# Nanobody design against a YbhB/YbcL family protein

The target is a bacterial YbhB/YbcL family Raf kinase inhibitor-like protein.

Target sequence: METLTISSPGFSHGEAIPSRHTCDGDDTSPAIVIAKVPQATQSLALVMDDPDAPMGDWVHWVVWNIPPQTREIPEHGLPPKAVQGKNDWHRNSYGGPCPPSGTHRYFFRVYALDTVLKLGSSTTKGDLERAMQGHVLGKGELMGTYKRR

Starting nanobody, numbered sequentially: QVQLVESGGGLVQAGDSLRVSCAGSGFTFSLYDLGWFRQAPGKEREFVASIRISGTLNYADSVRGRFTISRDNAESMMYLQMNSLKPEDTAVYYCAADDVNPGSRRRRANTFYWGQGTQVTVSS

A model of the two together, with the target as the first chain:
């Protein structure tokens, strides 16, 4: 299991996510920079979630079939062929931080896979994780925080 | 008007099992995330377990492997099966419902609907 390096030009690991990526701003996805991708990688997947939500993990973004050569997922966008699944608002999109109280942690996790996935538009984080079993070559993590003003 | 009514609490011995239930009315049960919280005397209410519309399950670390949450949308019932009970599980157990319909991207803890609670007491 190799470790990918995941970063964003908008914030460093452990720092506040800029408000433009949250419900207090434009609610657009941050750019995600991906490095140290294993050579055998056939696709990448991304999951963003909040473990600090009142009823447990809240899923903000589910993405798979990101091309293996991708080194940056653009702000407010995705590379060609990437597919989005259902977040916990039941939308096939990014949803930004919007914690009801306090400071929450938001984890962006990227997985390097040895296959391309065949999944439908109703795919959830759980469905994606089940489809990735036995296919993960490496993973990486970026964490940002957010507190409503 | 959303209503949630818990039942099935009681006095049990450490190591016993108990099942508590939550009956919902006044809303479309299948459109809500559901959860169990508990509050011991003198402590803050804490999260126990949840089951999202998608079927995704979440458990507090203190109950993982011992408690099982489930929902029956057709009967508007949610359940918490509590096995291997410990004195530390003694609390009032509350069911909660969260409306996650379109436009609810802004989660607010004070928008949960709550039941009145059911007492679970575990003696040693």
């Amino acid at each position: 299991m190799e470790t990918l390096t995941i970063s964003s030009p908008g914030f460093s690991h452990g720092e506040a996510i800029p408000s433009r990526h949250t419900c207090d701003g434009d609610d657009t996805s941050p750019a995600i920079v991906i490095a140290k991708v294993p050579q055998a990688t056939q696709s990448l997947a991304l999951v963003m979630d909040d473990p600090d939500a009142p009823m447990g993990d809240w899923v903000h973004w589910v993405v798979w079939n990101i091309p293996p050569q991708t080194r940056e997922i653009p702000e407010h966008g995705l590379p060609p062929k990437a597919v989005q699944g259902k977040n916990d608002w039941h939308r096939n999109s990014y949803g930004g931080p919007c914690p009801p109280s306090g400071t929450h942690r938001y984890f962006f996790r990227v997985y390097a896979l040895d296959t391309v996935l065949k999944l439908g538009s109703s795919t959830t984080k759980g469905d994606l994780e089940r489809a990735m079993q036995g296919h993960v070559l490496g993973k990486g993590e970026l964490m940002g925080t957010y507190k409503r003003r | 008007q959303v209503q949630l009514v818990e039942s099935g609490g009681g006095l049990v011995q450490a190591g016993d099992s108990l099942r508590v239930s939550c009956a919902g009315s006044g809303f479309t049960f299948s459109l809500y995330d559901l959860g169990w919280f508990r509050q011991a005397p003198g402590k803050e209410r804490e999260f126990v377990a949840s089951i999202r519309i998608s079927g995704t399950l979440n458990y507090a670390d203190s109950v993982r492997g011992r408690f099982t949450i489930s929902r029956d949308n057709a009967e508007s019932m949610m359940y918490l099966q509590m096995n291997s009970l410990k004195p530390e599980d003694t609390a009032v157990y509350y069911c909660a419902a969260d409306d996650v319909n379109p436009g609810s991207r802004r989660r607010r803890a004070n928008t949960f609907y709550w039941g009145q609670g059911t007492q679970v007491t575990v003696s040693s």

All structures and binding outcomes here are computed predictions, and none comes from an assay.

## CDR3 and CDR2 around target W58

Binder A96 grazes target M55, and binder V100 rests against target W58. What happens when these CDR3 residues take the swaps A96->W and V100->Y?

By the model, the variant is far less likely to bind than the starting design, which remains the parent sequence. No reliable pose emerges. One or both rings may be too large for the available space.

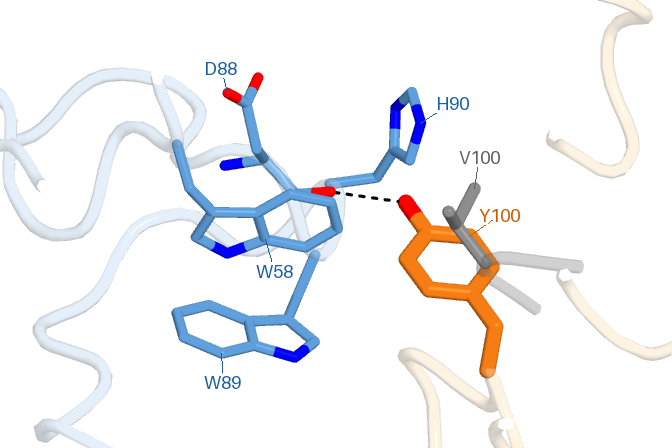
Binder V100->Y near target W58, W89 and H90, with the old side chain gray, the new one orange and target residues blue. These views use one predicted model apiece and draw its polar contacts as dashes; only those that persist from model to model count as bonds in the text.

In CDR2, R52 hydrogen-bonds to the backbone of target G56 and D57, lies against target W58 and forms a salt bridge with target D88. Binder R108 brushes target P100. How do R52->H and R108->L fare?

Binding becomes far less likely in the model, which cannot place the variant with confidence. Histidine lacks arginine's reach and dependable charge, so position 52 is the likelier cause.

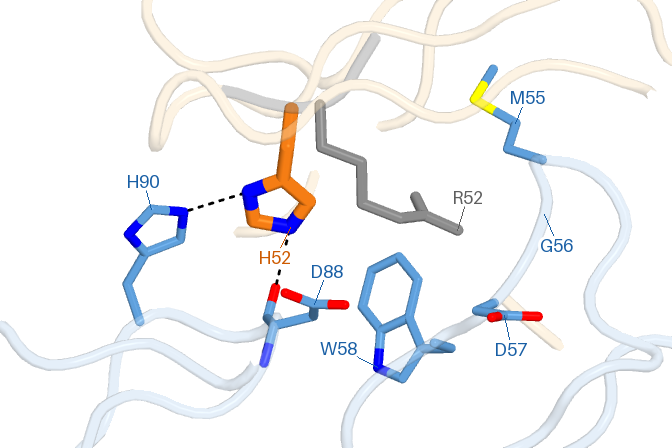
Binder R52->H beside target G56, D57, W58 and D88.

Binder S50 touches target M55 and hydrogen-bonds to its backbone. Binder S54 skims target H90 and T124, and binder R108 skims target P100. What follows from S50->T, S54->R and R108->E?

The model rates this variant far less likely to bind and finds no convincing pose. Threonine's extra methyl group may crowd target M55, although either charge change could also be responsible.

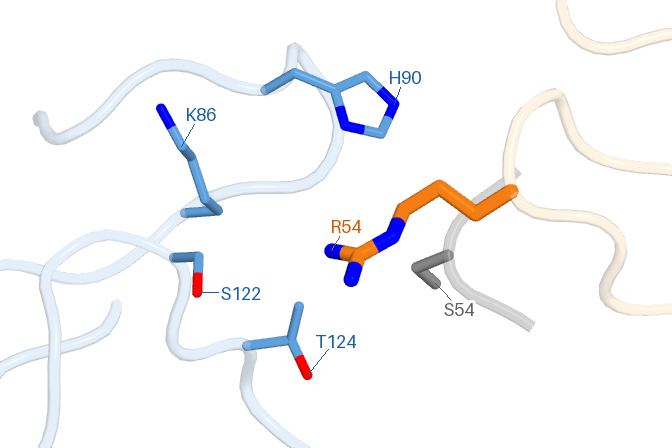
Binder S54->R near target K86, H90, S122 and T124.

In CDR3, D98 contacts target M55, V100 contacts target W58, and A109 just reaches target P100. What comes of D98->E, V100->I and A109->P?

The result is more likely to bind, by the model, and becomes the parent sequence. Binder E98 extends to target W58, binder I100 adds target W89, and binder P109 nestles against target C98, P100 and R148. The pose shifts: binder R107 gains target C23 and a salt bridge to target D27, while binder R52 loses its bridge to target D88. Modest enlargements probably fill gaps, and proline may stiffen the loop, but their contributions cannot be separated.

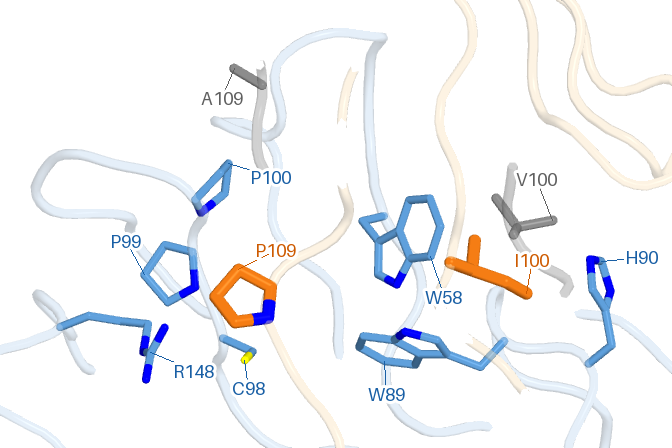
Binder V100->I and A109->P with target W58, W89, C98, P100 and R148.

## CDR3 along the target's proline-rich loops

Binder I53 leans on target H90, and binder P109 on target C98, P100 and R148. What does a round of I53->G and P109->I do?

Modelled binding is far less likely than for the parent sequence. Binder G53 has no lasting contact, binder I109 only grazes target R148, and binder R107 loses target C23, D27 and W89. Removing proline may let this stretch of CDR3 slip, while glycine gives up nonpolar surface in CDR2.

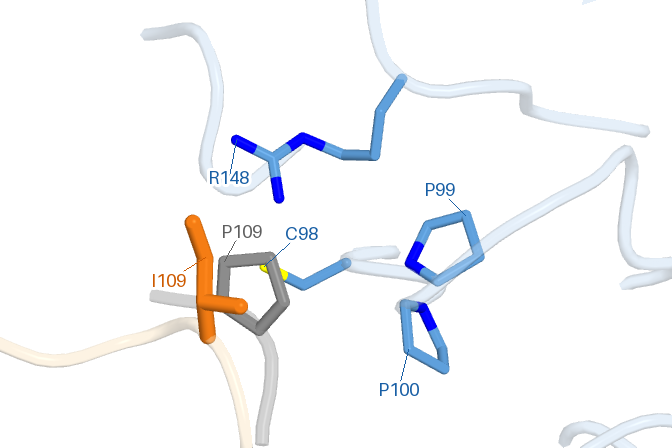
Binder P109->I beside target C98, P99, P100 and R148.

Binder L34, in CDR1, brushes target M55. Binder E98 lies against target M55 and W58, and binder F112 against target P54 and M55. How does the nanobody take L34->F, E98->Q and F112->E?

It is less likely to bind, by the model. Binder F34 and Q98 keep their predecessors' contacts, but binder E112 retains only a faint touch on target P54. A carboxylate is probably a poor partner for this nonpolar patch.

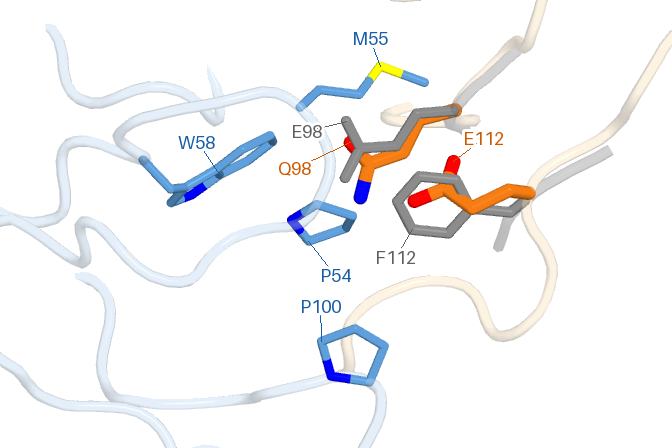
Binder E98->Q and F112->E with target P54, M55, W58 and P100.

Binder R107 touches target C23, W89, G95 and G96, pairs with target D27 and hydrogen-bonds to the G96 backbone. Binder N110 skims target W58, W89 and P100. What is the effect of R107->M and N110->L?

The model makes binding less likely. Binder L110 settles against target P100, but binder M107 holds nothing steadily, and binder E98 loses target M55 and W58. Methionine cannot reproduce arginine's charged, hydrogen-bonding tip, which plausibly explains the decline.

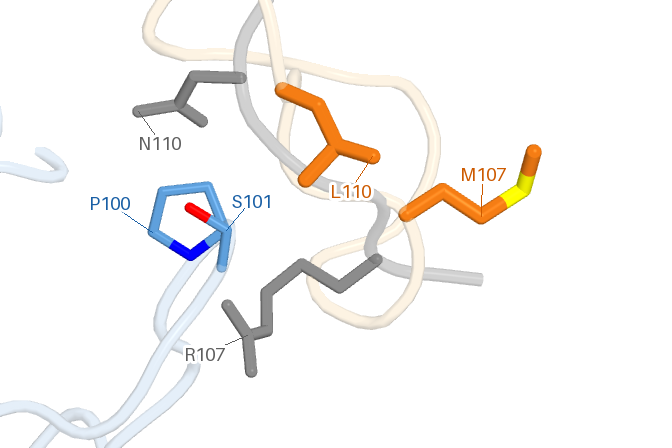
Binder R107->M and N110->L near target P100 and S101, with the old binder laid onto the new pose.

Binder L34 and N110 touch the target only lightly, while binder F112 covers target P54 and M55. Where do L34->E, N110->Y and F112->Y lead?

This variant is less likely to bind in the model, so the parent sequence stays. Binder E34 still grazes target M55, binder Y112 keeps both contacts, and binder Y110 presses on target W58 and P100. However, binder R107 loses target W89, G95 and G96. Added bulk may displace it, or the new charge at binder position 34 may be poorly accommodated.

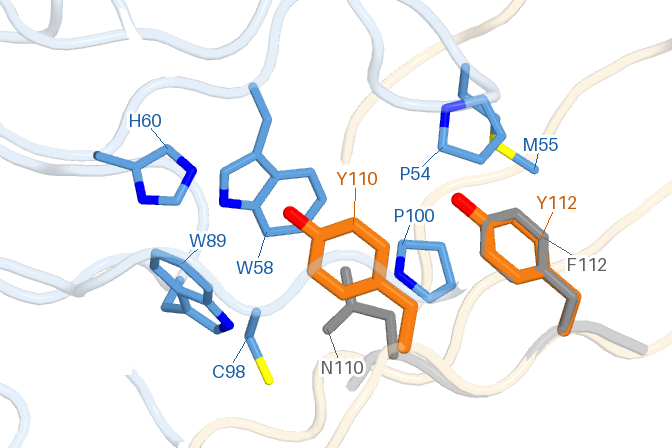
Binder N110->Y and F112->Y with target P54, M55, W58, W89 and P100.

## Around target M55 and H90

In CDR1, D33 brushes target M55 and W58, while S54 in CDR2 has no persistent contact. What do D33->N and S54->D bring?

By the model, the pair is more likely to bind, and both swaps enter the parent sequence. Binder N33 keeps the same light contacts, and binder D54 just reaches target H90. Binder R52 trades backbone bonds to target M55 and G56 for the salt bridge with target D88, and binder N101 replaces binder P102 in bonding to target R91. The contacts do not clearly explain the gain, since that bridge also returns in less favored variants.

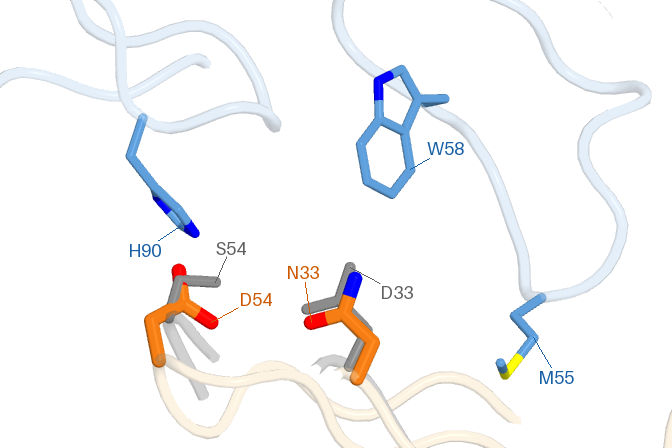
Binder D33->N and S54->D with target M55, W58 and H90.

Binder S50 contacts target M55 and bonds to its backbone, while binder R52 engages target D57, W58 and D88. What happens with S50->W and R52->H?

The variant is far less likely to bind, by the model, and has no trustworthy pose. Both positions have appeared in similar outcomes. Tryptophan may overfill the space beside target M55, and histidine probably cannot span arginine's partners.

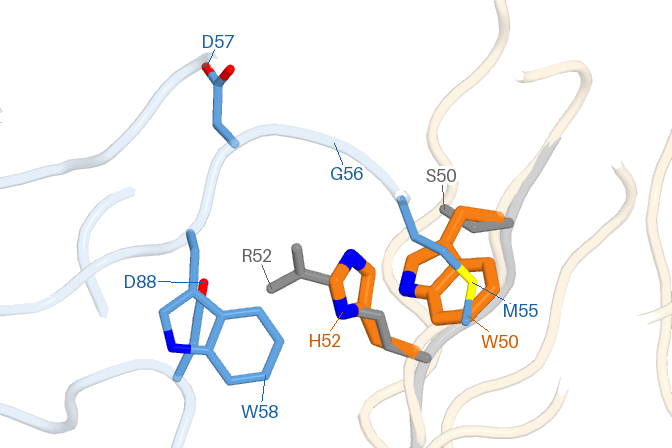
Binder R52->H and S50->W near target M55, D57, W58 and D88, with the variant laid onto the earlier design's pose.

Binder L34 and S50 both border target M55, and binder R107 reaches target C23, D27, W89, G95 and G96. How do L34->P, S50->Y and R107->F turn out?

Predicted binding is far less likely, with no dependable placement on the target. Any swap could be responsible: proline may distort the binder's strand, tyrosine may crowd target M55, and phenylalanine cannot form a salt bridge.

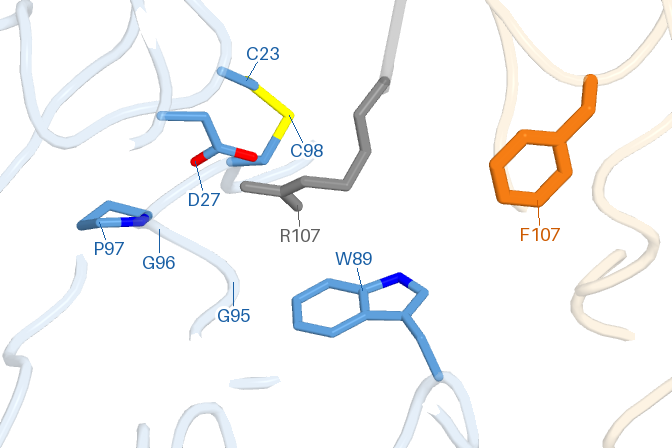
Binder R107->F near target C23, D27, W89 and G96, with the variant laid onto the earlier design's pose.

In CDR2, N58 grazes target M55 and G56, while F112 in CDR3 rests on target P54, M55 and P100. What results from N58->Y and F112->I?

The model finds the variant about as likely to bind, and neither swap is kept. Binder Y58 lies along target G56 and D57 and bonds to the D57 backbone. Binder I112 holds target P54 and M55 but gives up target P100. Gains and losses may cancel, and a ring at binder position 112 appears dispensable in this combination.

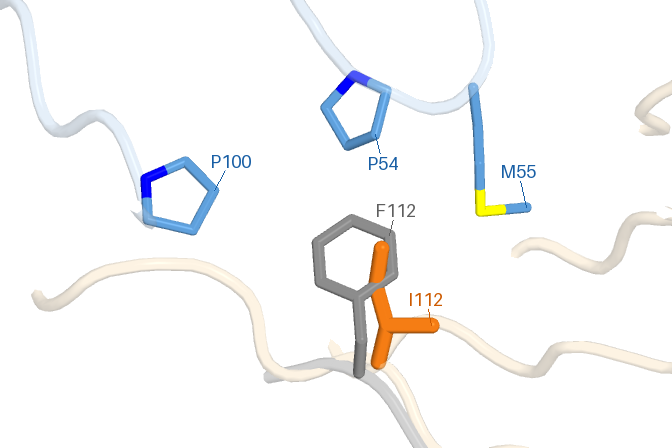
Binder F112->I beside target P54, M55 and P100.

Binder N58 skims target M55 and G56, and binder P109 sits against target C98, P100 and R148. What about N58->L with P109->E?

Binding is less likely, by the model. Binder L58 contacts target G56. Binder E109 keeps target C98 and forms a salt bridge with target R148, but loses target P100. An exposed ion pair may not repay the loss of proline's shape and rigidity.

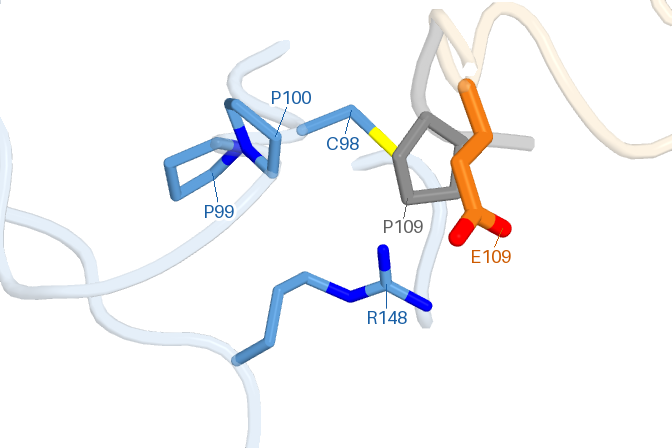
Binder P109->E beside target C98, P100 and R148.

In CDR3, A97 grazes target M55, and F112 covers target P54, M55 and P100. What does the model make of A97->R and F112->L?

It judges the variant far less likely to bind. Binder R97 finds no steady partner, binder L112 only brushes target M55, and the binder's framework residue F37 loses target P54. Since isoleucine is tolerated at position 112 in another combination, the bulky arginine may be disturbing the base of CDR3, though leucine could also fit poorly.

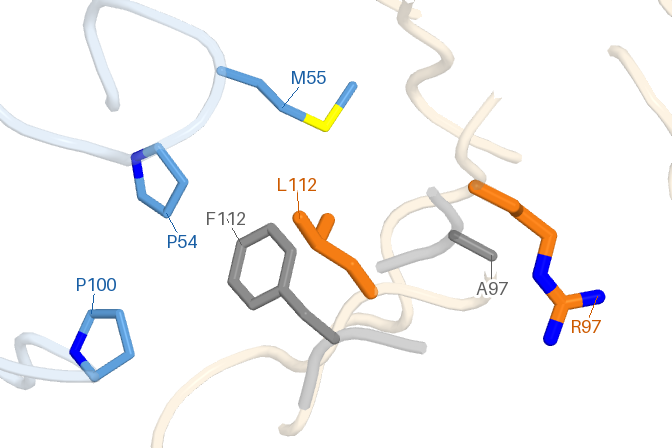
Binder F112->L and A97->R with target P54, M55 and P100.

## The acidic patches and neighboring loops

Binder R52 pairs with target D88 and touches target D57 and W58. Binder R107 pairs with target D27 and contacts target C23, W89, G95 and G96. What follows from R52->F and R107->P?

The variant is less likely to bind, by the model. Binder F52 lies against target M55 and W58, and binder P107 touches target D27, but both salt bridges vanish. Nonpolar contact seems to replace the arginines only in part.

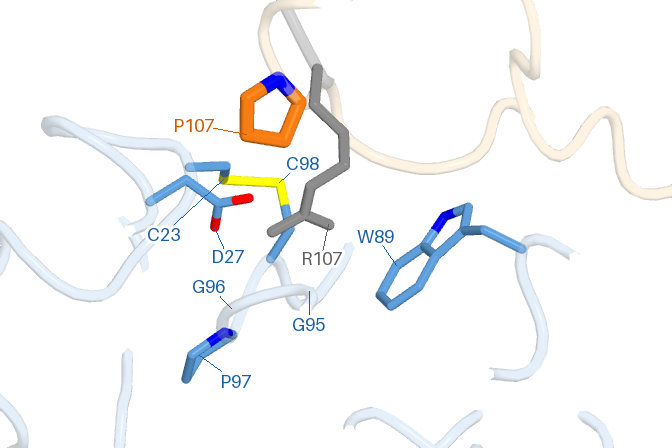
Binder R107->P near target C23, D27, W89 and G96.

Binder G35 in CDR1 skims target M55, binder I53 skims target H90, and binder R107 forms its salt bridge with target D27. How do G35->A, I53->K and R107->L fare?

The model deems binding far less likely and cannot settle on a pose. Leucine removes the charge at position 107, but other variants lacking it still dock, so crowding at binder position 35 or the new lysine may contribute.

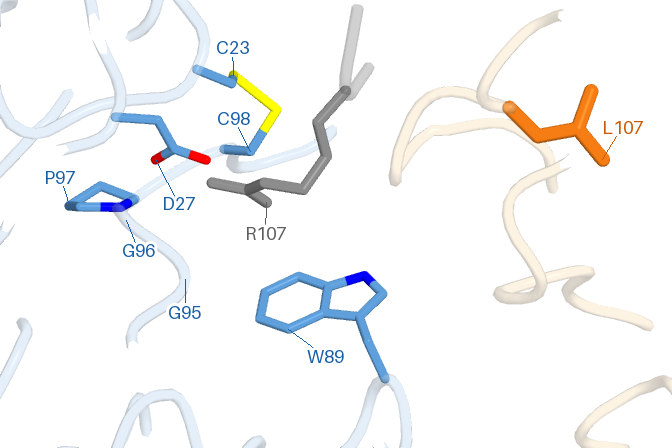
Binder R107->L near target C23, D27, W89 and G96, with the variant laid onto the earlier design's pose.

Neither T56 in CDR2 nor T111 in CDR3 contacts the target consistently. What happens with T56->R and T111->K?

This version is more likely to bind, by the model, and becomes the parent sequence. Binder R56 joins binder R52 in pairing with target D88, while binder K111 has no steady partner. Binder R52, N58 and R106 gain backbone hydrogen bonds to target G56, M55 and C23, respectively. The added salt bridge is the likeliest explanation, although the lysine may act indirectly.

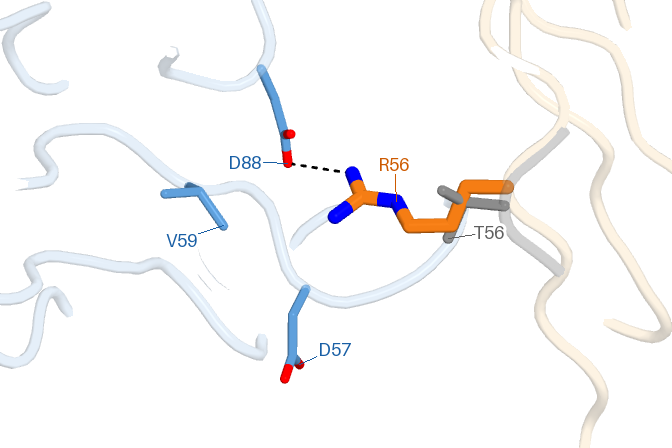
Binder T56->R near target D57, V59 and D88.

Binder G35 just reaches target M55, and binder P109 rests against target C98, P100 and R148. What comes of G35->P and P109->L?

Compared with the parent sequence, modelled binding is far less likely. Binder P35 presses on target M55, while binder F37 loses target P54 and M55 and binder S50 loses its backbone bond. Binder L109 keeps only target C98. A side chain at position 35 probably intrudes on the methionine's pocket, and leucine seems to fit the target's proline-rich loop less well.

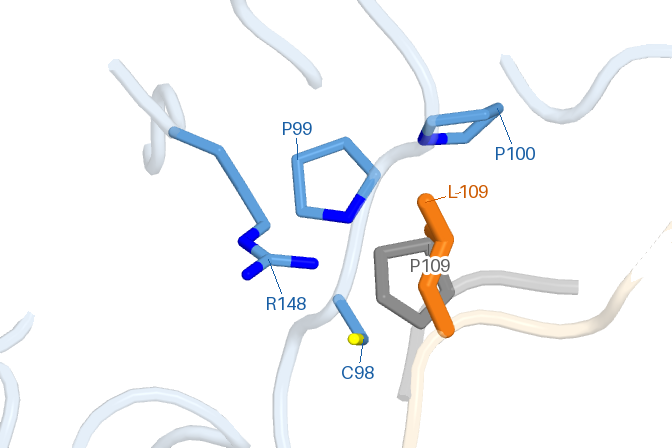
Binder P109->L beside target C98, P99, P100 and R148.

## The whole interface

The best design carries D33->N, S54->D, T56->R, D98->E, V100->I, A109->P and T111->K. By the model, it is far more likely to bind than the starting nanobody, and its interface is predicted with confidence.

Final sequence: QVQLVESGGGLVQAGDSLRVSCAGSGFTFSLYNLGWFRQAPGKEREFVASIRIDGRLNYADSVRGRFTISRDNAESMMYLQMNSLKPEDTAVYYCAAEDINPGSRRRRPNKFYWGQGTQVTVSS

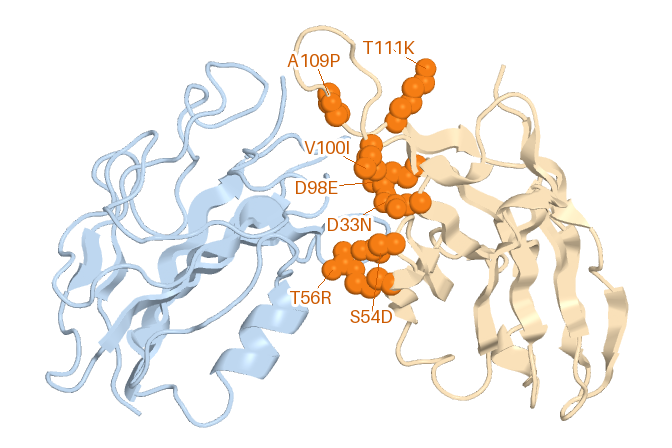
The final complex, with the target pale blue, the binder pale orange and side chains that differ from the start as orange spheres.

Because the swaps come in groups, preferences at single positions are inferences. The predictions favor enclosing target M55 with binder F37, F47 and a nonpolar residue such as F112, while keeping binder G35 and S50 small. They favor moderately sized side chains, binder E98 and I100, against target W58, and binder P109 against target C98, P100 and R148. Around this core they favor long, positive side chains: binder R52 and R56 for target D88, and binder R107 for target D27.

The predictions argue against enlarging binder positions 35, 50, 96 and 97, placing a negative charge at 112, or replacing R52, R107 or P109, even when the replacement makes a new contact of its own.